# Side-chain choices in a minibinder against a RelE/StbE toxin

The starting design is a 68-residue minibinder set against a largely helical face of a bacterial RelE/StbE family addiction module toxin. Every structure and binding outcome here comes from prediction, not measurement.

Target sequence: MYEVMTTKHFDKRLAGLPVNLQKRIVGKILEVAADPYAPNNNLKKLQGTQGYRLRVGDWRIIYELQDERLVMLVLEIDSRGGIYK

Starting binder: NIFPPKILVLVMFYKMQGNSPEQIFEKLKKRPELTRKQKMDGADIIAELFDLSDEEARRYKQIAKDSN

The two are predicted to dock like this:
């Protein structure tokens, strides 16, 4: 299982959300970290980077995998409708 | 009402491994990099995730507050 680490940017955005949404998003992140290369229709590799995008409802989470360290580094969270910008 | 995401991730990670509230709290106490405030936040998060009574939640939080 990959260790989940987060950036200050992600932390600030996540902390501003309702607690139930925070739990849902973090739960999905941890599911990915358990087996990051398992098939998952909510994941998309971002071309030209080491990054990935995870979809959770209206939210998009940007992360990268550091395979030598077994780290999932969560970089950013954004909403498709501008909810909680 | 705001949970620091670093602590939320850590507590949820331990919960996903099958740890009880007490086991999670003990694991937080053993992490030397966590501050007293962060351990108190961890107690609040444990209480939220496991629907602990107010009395049990206050117990964990007081123990964290008294830690060195």
């Amino acid at each position: 299982m990959y260790e989940v680490m987060t950036t200050k940017h992600f932390d600030k955005r996540l902390a501003g959300l309702p607690v139930n949404l925070q739990k849902r998003i973090v739960g999905k992140i941890l599911e990915v970290a358990a087996d990051p290369y398992a098939p998952n229709n909510n994941l998309k590799k971002l071309q030209g980077t080491q990054g990935y995008r995870l979809r959770v409802g209206d939210w998009r989470i940007i992360y990268e995998l550091q395979d030598e360290r077994l780290v999932m580094l969560v970089l950013e969270i954004d909403s498709r409708g501008g909810i909680y910008k | 009402n705001i949970f620091p995401p670093k602590i939320l991730v850590l507590v949820m990670f331990y919960k996903m491994q099958g740890n009880s509230p007490e086991q999670i709290f003990e694991k937080l106490k053993k992490r030397p990099e966590l501050t007293r405030k962060q351990k108190m936040d961890g107690a609040d998060i444990i209480a939220e995730l496991f629907d602990l009574s107010d009395e049990e939640a206050r117990r964990y939080k007081q123990i964290a507050k008294d830690s060195n």

The binder's first helix supplies most of the interface. Its Pro5 rests against target Asp11, Leu14 and Ala15, while its Leu8, Val9 and Met12 surround target Val26, and its Phe13 and Met16 cover target Met1 and Leu30. Binder Phe3, in the preceding loop, touches target Val19, and binder Glu48 and Leu49, in the third helix, meet target Lys23.

Each variant is made from, and compared with, the best design so far, called the template.

## 1. M12F and E48F

Together, M12F and E48F are expected to reduce affinity sharply. In the template, binder Met12 lies against target Lys23 and Val26, and binder Glu48 forms a salt bridge with that lysine. The phenylalanines remove the charge pair and add rigid bulk, but the variant cannot be placed reliably, leaving the cause open.

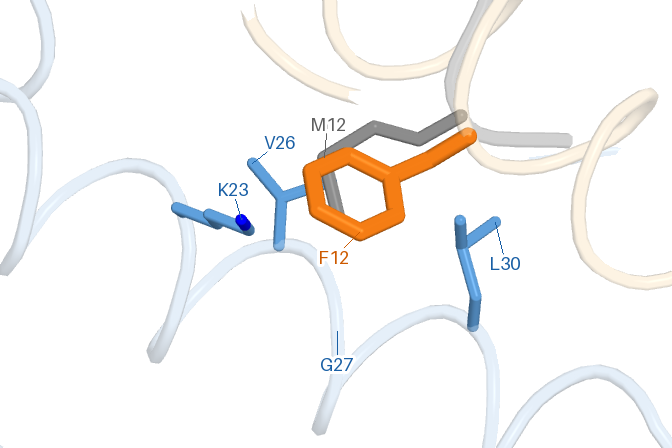
M12F beside target Lys23, Val26, Gly27 and Leu30, with the old side chain gray, the new one orange and target residues blue. The close-ups each come from a single predicted structure, whose polar contacts are dashed; some don't hold up in repeat predictions, and the text doesn't count them.

## 2. L8E and E48D

The variant with L8E and E48D is expected to be a much weaker binder. Binder Leu8 normally contacts target Gln22 and Val26, so glutamate may bury a charge beside a nonpolar group. Aspartate at binder position 48 keeps its charge but has less reach toward target Lys23. No dependable arrangement emerges to test either idea.

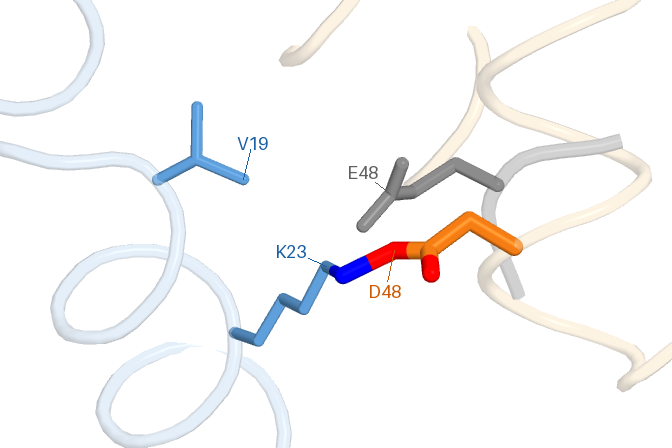
E48D with target Val19 and Lys23.

## 3. V9Y and F13S

Combining V9Y with F13S gives a large predicted loss. Binder Val9 fits against target Val4 and Val26, where tyrosine may be too big, while serine removes the binder ring that covers target Met1 and Leu30. The variant's placement is uncertain, and either change could be responsible.

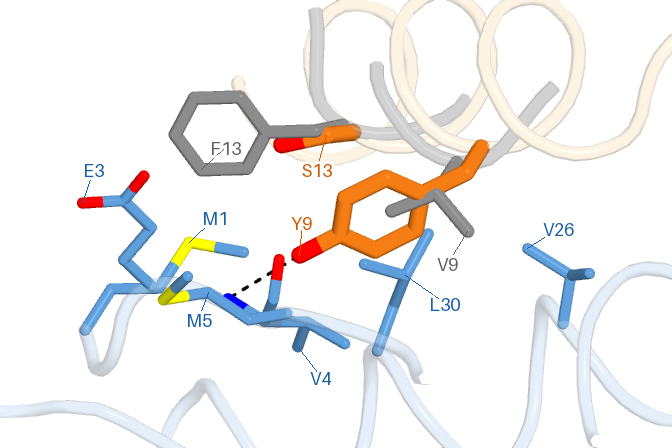
V9Y and F13S among target Met1, Val4, Val26 and Leu30.

## 4. V9I and M12I

The pair V9I and M12I is predicted to be very harmful. Both binder positions border target Val26 and both stay hydrophobic, yet no reliable complex results. Shape may matter: isoleucine enlarges position 9 and puts a branch next to the backbone at position 12, where methionine is slender and flexible.

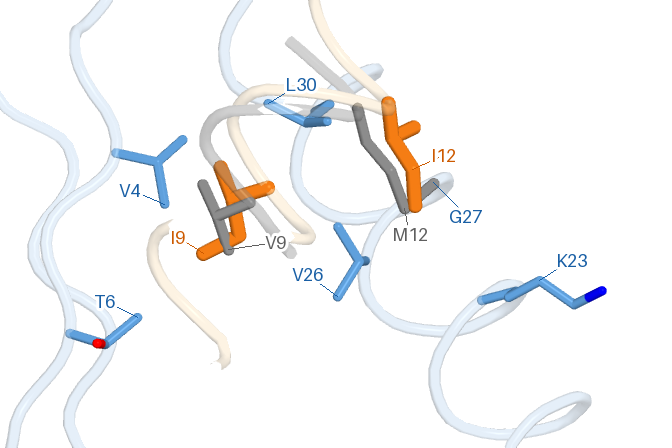
V9I and M12I near target Val4, Lys23, Val26 and Leu30.

## 5. L8P

On its own, L8P is expected to reduce affinity greatly. Proline lacks the amide hydrogen needed for helical hydrogen bonding, so it probably distorts the binder's first helix as well as giving up leucine's contacts with target Gln22 and Val26. The binder's position becomes unclear.

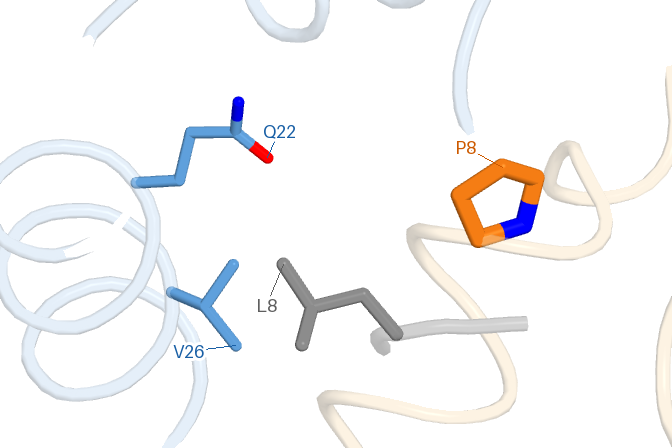
L8P opposite target Gln22 and Val26.

## 6. V9S and L49Y

V9S with L49Y is predicted to be harmless, leaving affinity about the same. The binder, however, sits differently. Its residue 9 leaves target Val4 and Val26 to hydrogen-bond with target Asp11. Its residue 49 leaves target Lys23 for target Val19 and Gln22, hydrogen-bonding to the latter. The new contacts may offset those lost, and the starting design remains the template.

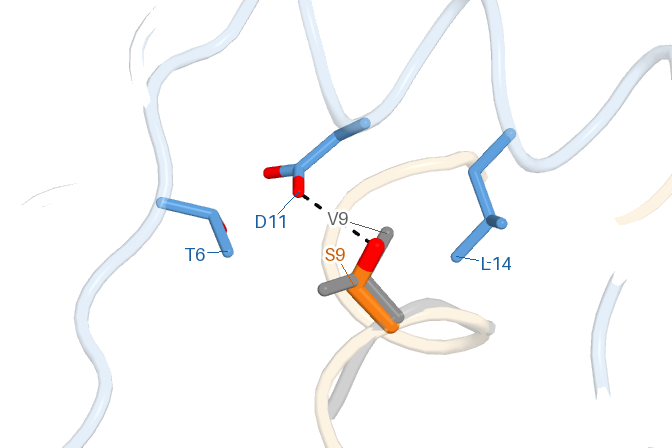
V9S near target Thr6, Asp11 and Leu14, with the old binder laid onto the new pose.

## 7. V9I and P21A

V9I and P21A together bring a large predicted gain. Binder Ile9 touches target Val4 and Val26 just as valine does, and its extra carbon may fill that space more snugly. Binder position 21, in the second helix, has no lasting target contact as either proline or alanine, so any effect there is probably indirect. Neither change is isolated, and both enter the template. In hindsight, M12I looks the likelier problem in variant 4.

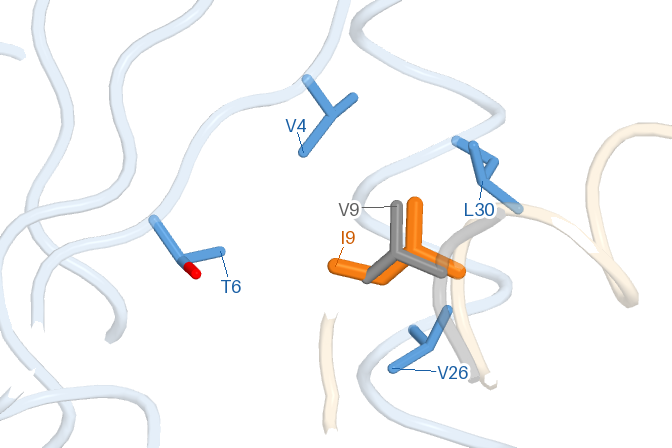
V9I with target Val4, Thr6, Val26 and Leu30.

## 8. L8F and E48R

With L8F and E48R, the design is expected to be a far weaker binder. Arginine replaces the acidic partner of target Lys23 with a like charge, and phenylalanine may crowd target Gln22 and Val26 where leucine fits. Both explanations are tentative because the variant has no well-defined placement.

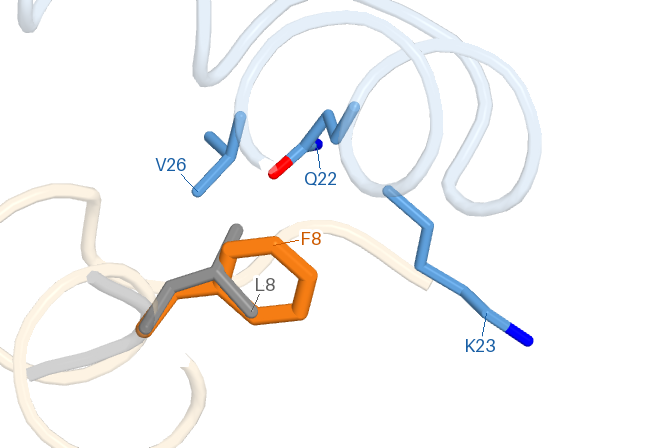
L8F beside target Gln22, Lys23 and Val26.

## 9. L8E and M12L

A large predicted loss follows from L8E and M12L. Binder Leu8 and Met12 both shield target Val26 in the template. One becomes charged and the other branched, which could spoil the polarity and shape of this patch, although the new contacts cannot be assigned.

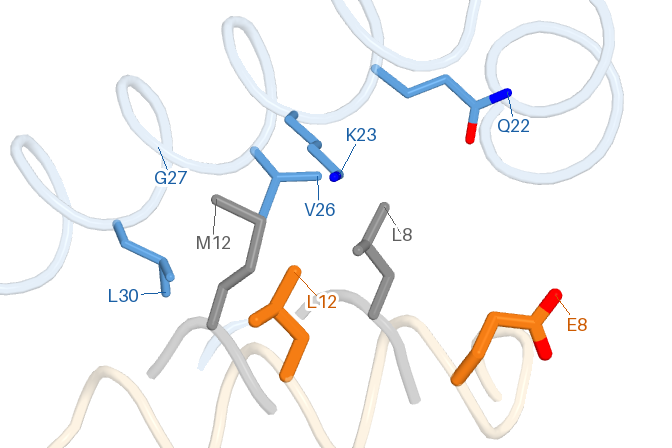
M12L and L8E around target Gln22, Lys23, Val26 and Leu30.

## 10. I2G

The single change I2G is expected to enhance affinity. Binder Ile2 only grazes target Ala15, whereas Gly2 makes backbone-to-backbone hydrogen bonds with target Ala15 and Leu17. Binder Phe3 also gains a backbone hydrogen bond to target Gln22. Glycine adopts conformations that are difficult for isoleucine, probably letting the loop settle closer. This variant becomes the template.

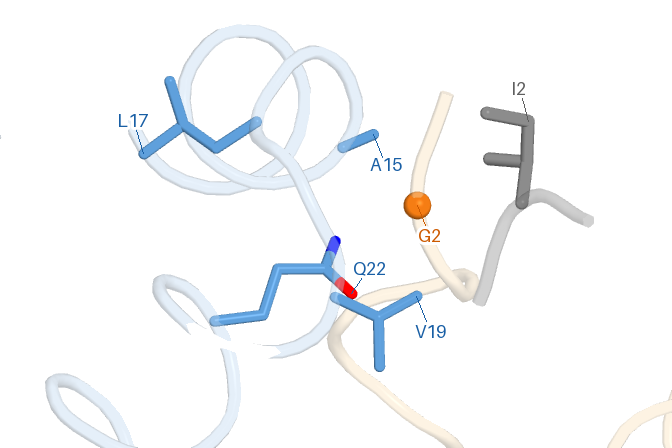
I2G near target Ala15, Leu17, Val19 and Gln22, with the old binder laid onto the new pose.

## 11. L8E and E48I

Pairing L8E with E48I is predicted to be strongly harmful. Isoleucine cannot keep the salt bridge to target Lys23, and the binder has no clear seat. Every variant carrying L8E has fared badly, suggesting that charge is unwelcome near target Val26, though each also carries a second change.

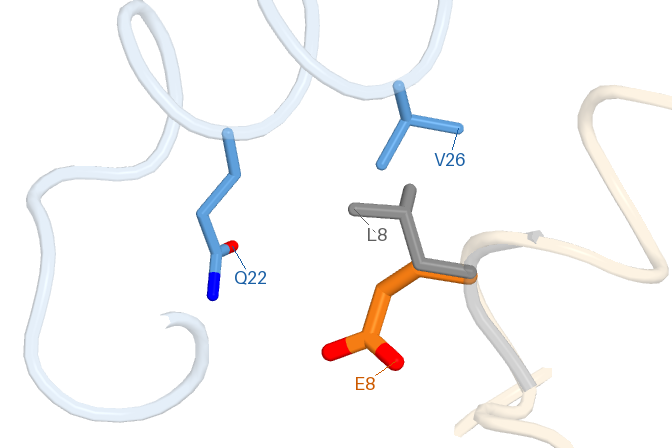
L8E by target Gln22 and Val26, with the variant laid onto the template's pose.

## 12. M12F

Taken alone, M12F is expected to reduce affinity substantially. Binder Phe12 retains methionine's contacts with target Lys23 and Val26 and also reaches target Gly27 and Leu30, but binder Met16 loses touch with target Met1. The ring may act as a wedge that disturbs the next helical turn. Touching more residues need not mean fitting better.

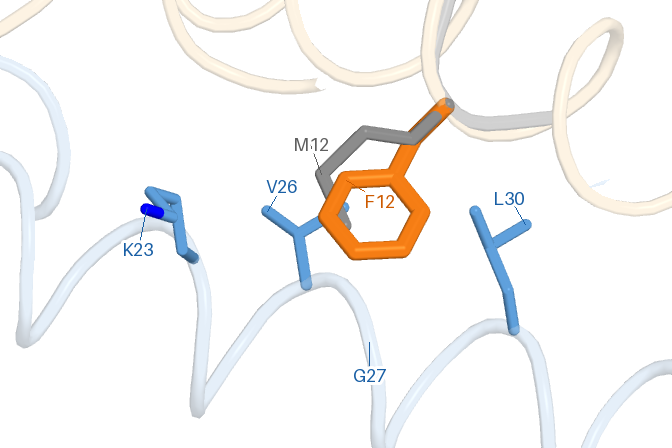
M12F against target Lys23, Val26, Gly27 and Leu30.

## 13. F13H and L49F

The F13H and L49F variant is expected to be a weaker binder. Binder residue 13 touches target Met1 before and after, and binder residue 49 stays against target Lys23, so the contacts do not explain the result. Histidine's polarity or phenylalanine's bulk could contribute.

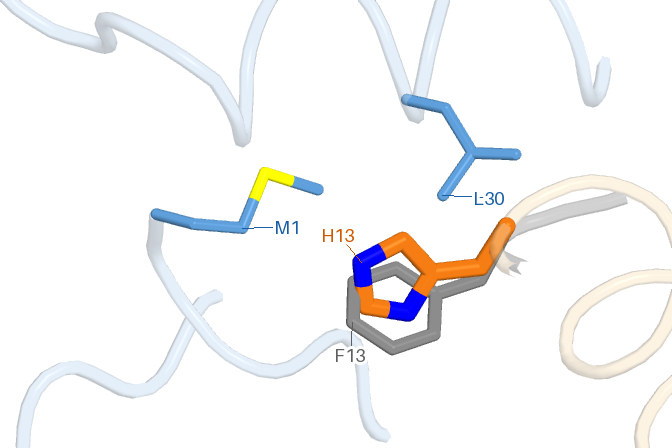
F13H with target Met1 and Leu30.

## 14. F3W and I9T

F3W plus I9T produces a large predicted loss. Binder Trp3 still meets target Val19 and Gln22, and binder Thr9 still meets target Val4 and Val26. Elsewhere, binder Leu8 parts from target Val26 and binder Glu48 from target Val19, while binder Phe13 gains contact with target Leu30. A hydroxyl between two valines, a larger ring in the loop, or both may unsettle the surrounding fit.

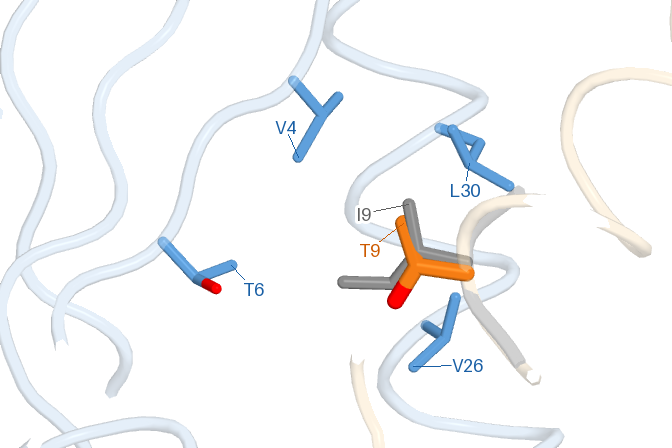
I9T among target Val4, Thr6, Val26 and Leu30.

## 15. L8K

By itself, L8K is predicted to be very harmful. Lysine puts a charge where binder Leu8 lies against target Gln22 and Val26, and the binder can no longer be located with confidence. Alongside the glutamate, proline and phenylalanine variants, this suggests a need for a nonpolar, helix-compatible side chain of about leucine's size.

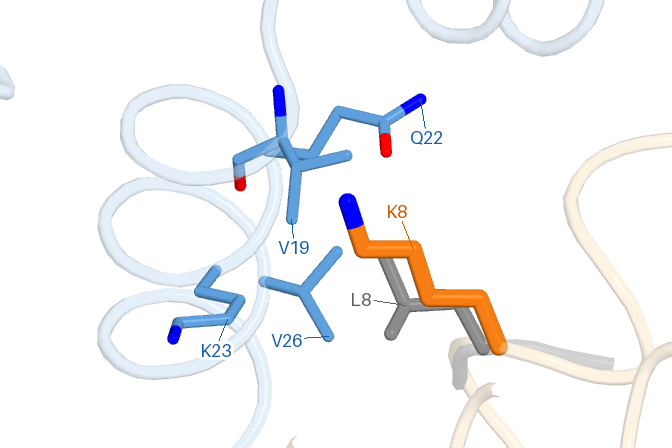
L8K near target Val19, Gln22, Lys23 and Val26, with the variant laid onto the template's pose.

## 16. F13A and E48N

Jointly, F13A and E48N are expected to enhance affinity. Binder residue 13 exchanges contact with target Met1 for target Leu30. Binder residue 48 gives up target Val19 and trades its salt bridge to target Lys23 for a hydrogen bond. Meanwhile, binder Lys6 gains a salt bridge with target Asp11 and hydrogen bonds to the backbone and side chain of target Thr6. The smaller side chains may let the first helix settle differently, but neither can be credited alone. Both changes are kept.

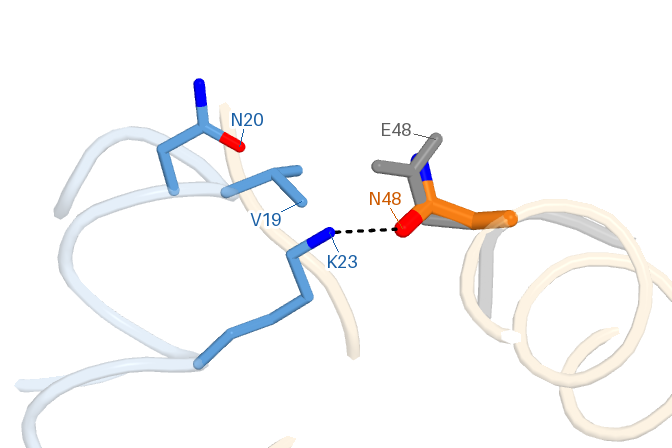
E48N with target Val19, Asn20 and Lys23.

## The final design and what the target wants

Variant 16 is the best overall. It carries I2G, V9I, F13A, P21A and E48N, and is expected to be a much stronger binder than the starting design, with a confidently modelled interface.

Final binder: NGFPPKILILVMAYKMQGNSAEQIFEKLKKRPELTRKQKMDGADIIANLFDLSDEEARRYKQIAKDSN

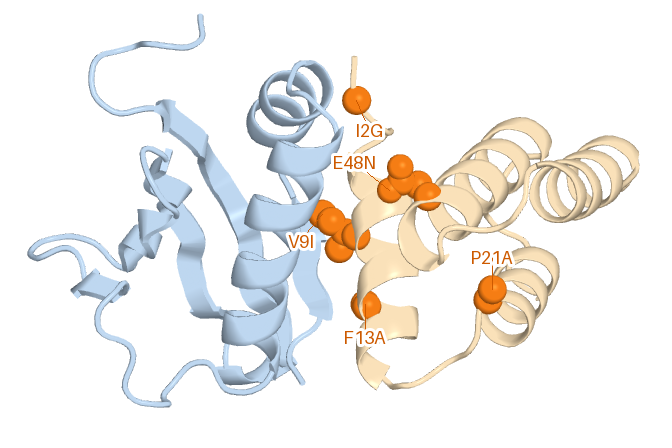
The whole final complex, with the target pale blue, the binder pale orange and side chains that differ from the start as orange spheres.

The predictions favor a closely fitted hydrophobic core around target Val26, made of binder Leu8, Ile9 and a flexible, unbranched Met12. Binder Pro5 flanks this core at target Leu14 and Ala15, and binder Met16 at target Met1 and Leu30, although neither is varied here. Binder position 13 can be as small as alanine, at least alongside Asn48.

Around the core, they favor well-placed polar contacts: glycine at binder position 2 to pair with the target backbone, lysine at position 6 to reach target Thr6 and Asp11, and a hydrogen-bond acceptor at position 48 for target Lys23. Binder Phe3 and Leu49 add nonpolar contact with target Val19 and the stem of target Lys23, respectively.

The clearest things to avoid are lysine or proline at binder position 8 and phenylalanine at position 12. Paired changes also argue, less directly, against glutamate or phenylalanine at 8, tyrosine or threonine at 9, branching at 12, and a positive or hydrophobic side chain at 48.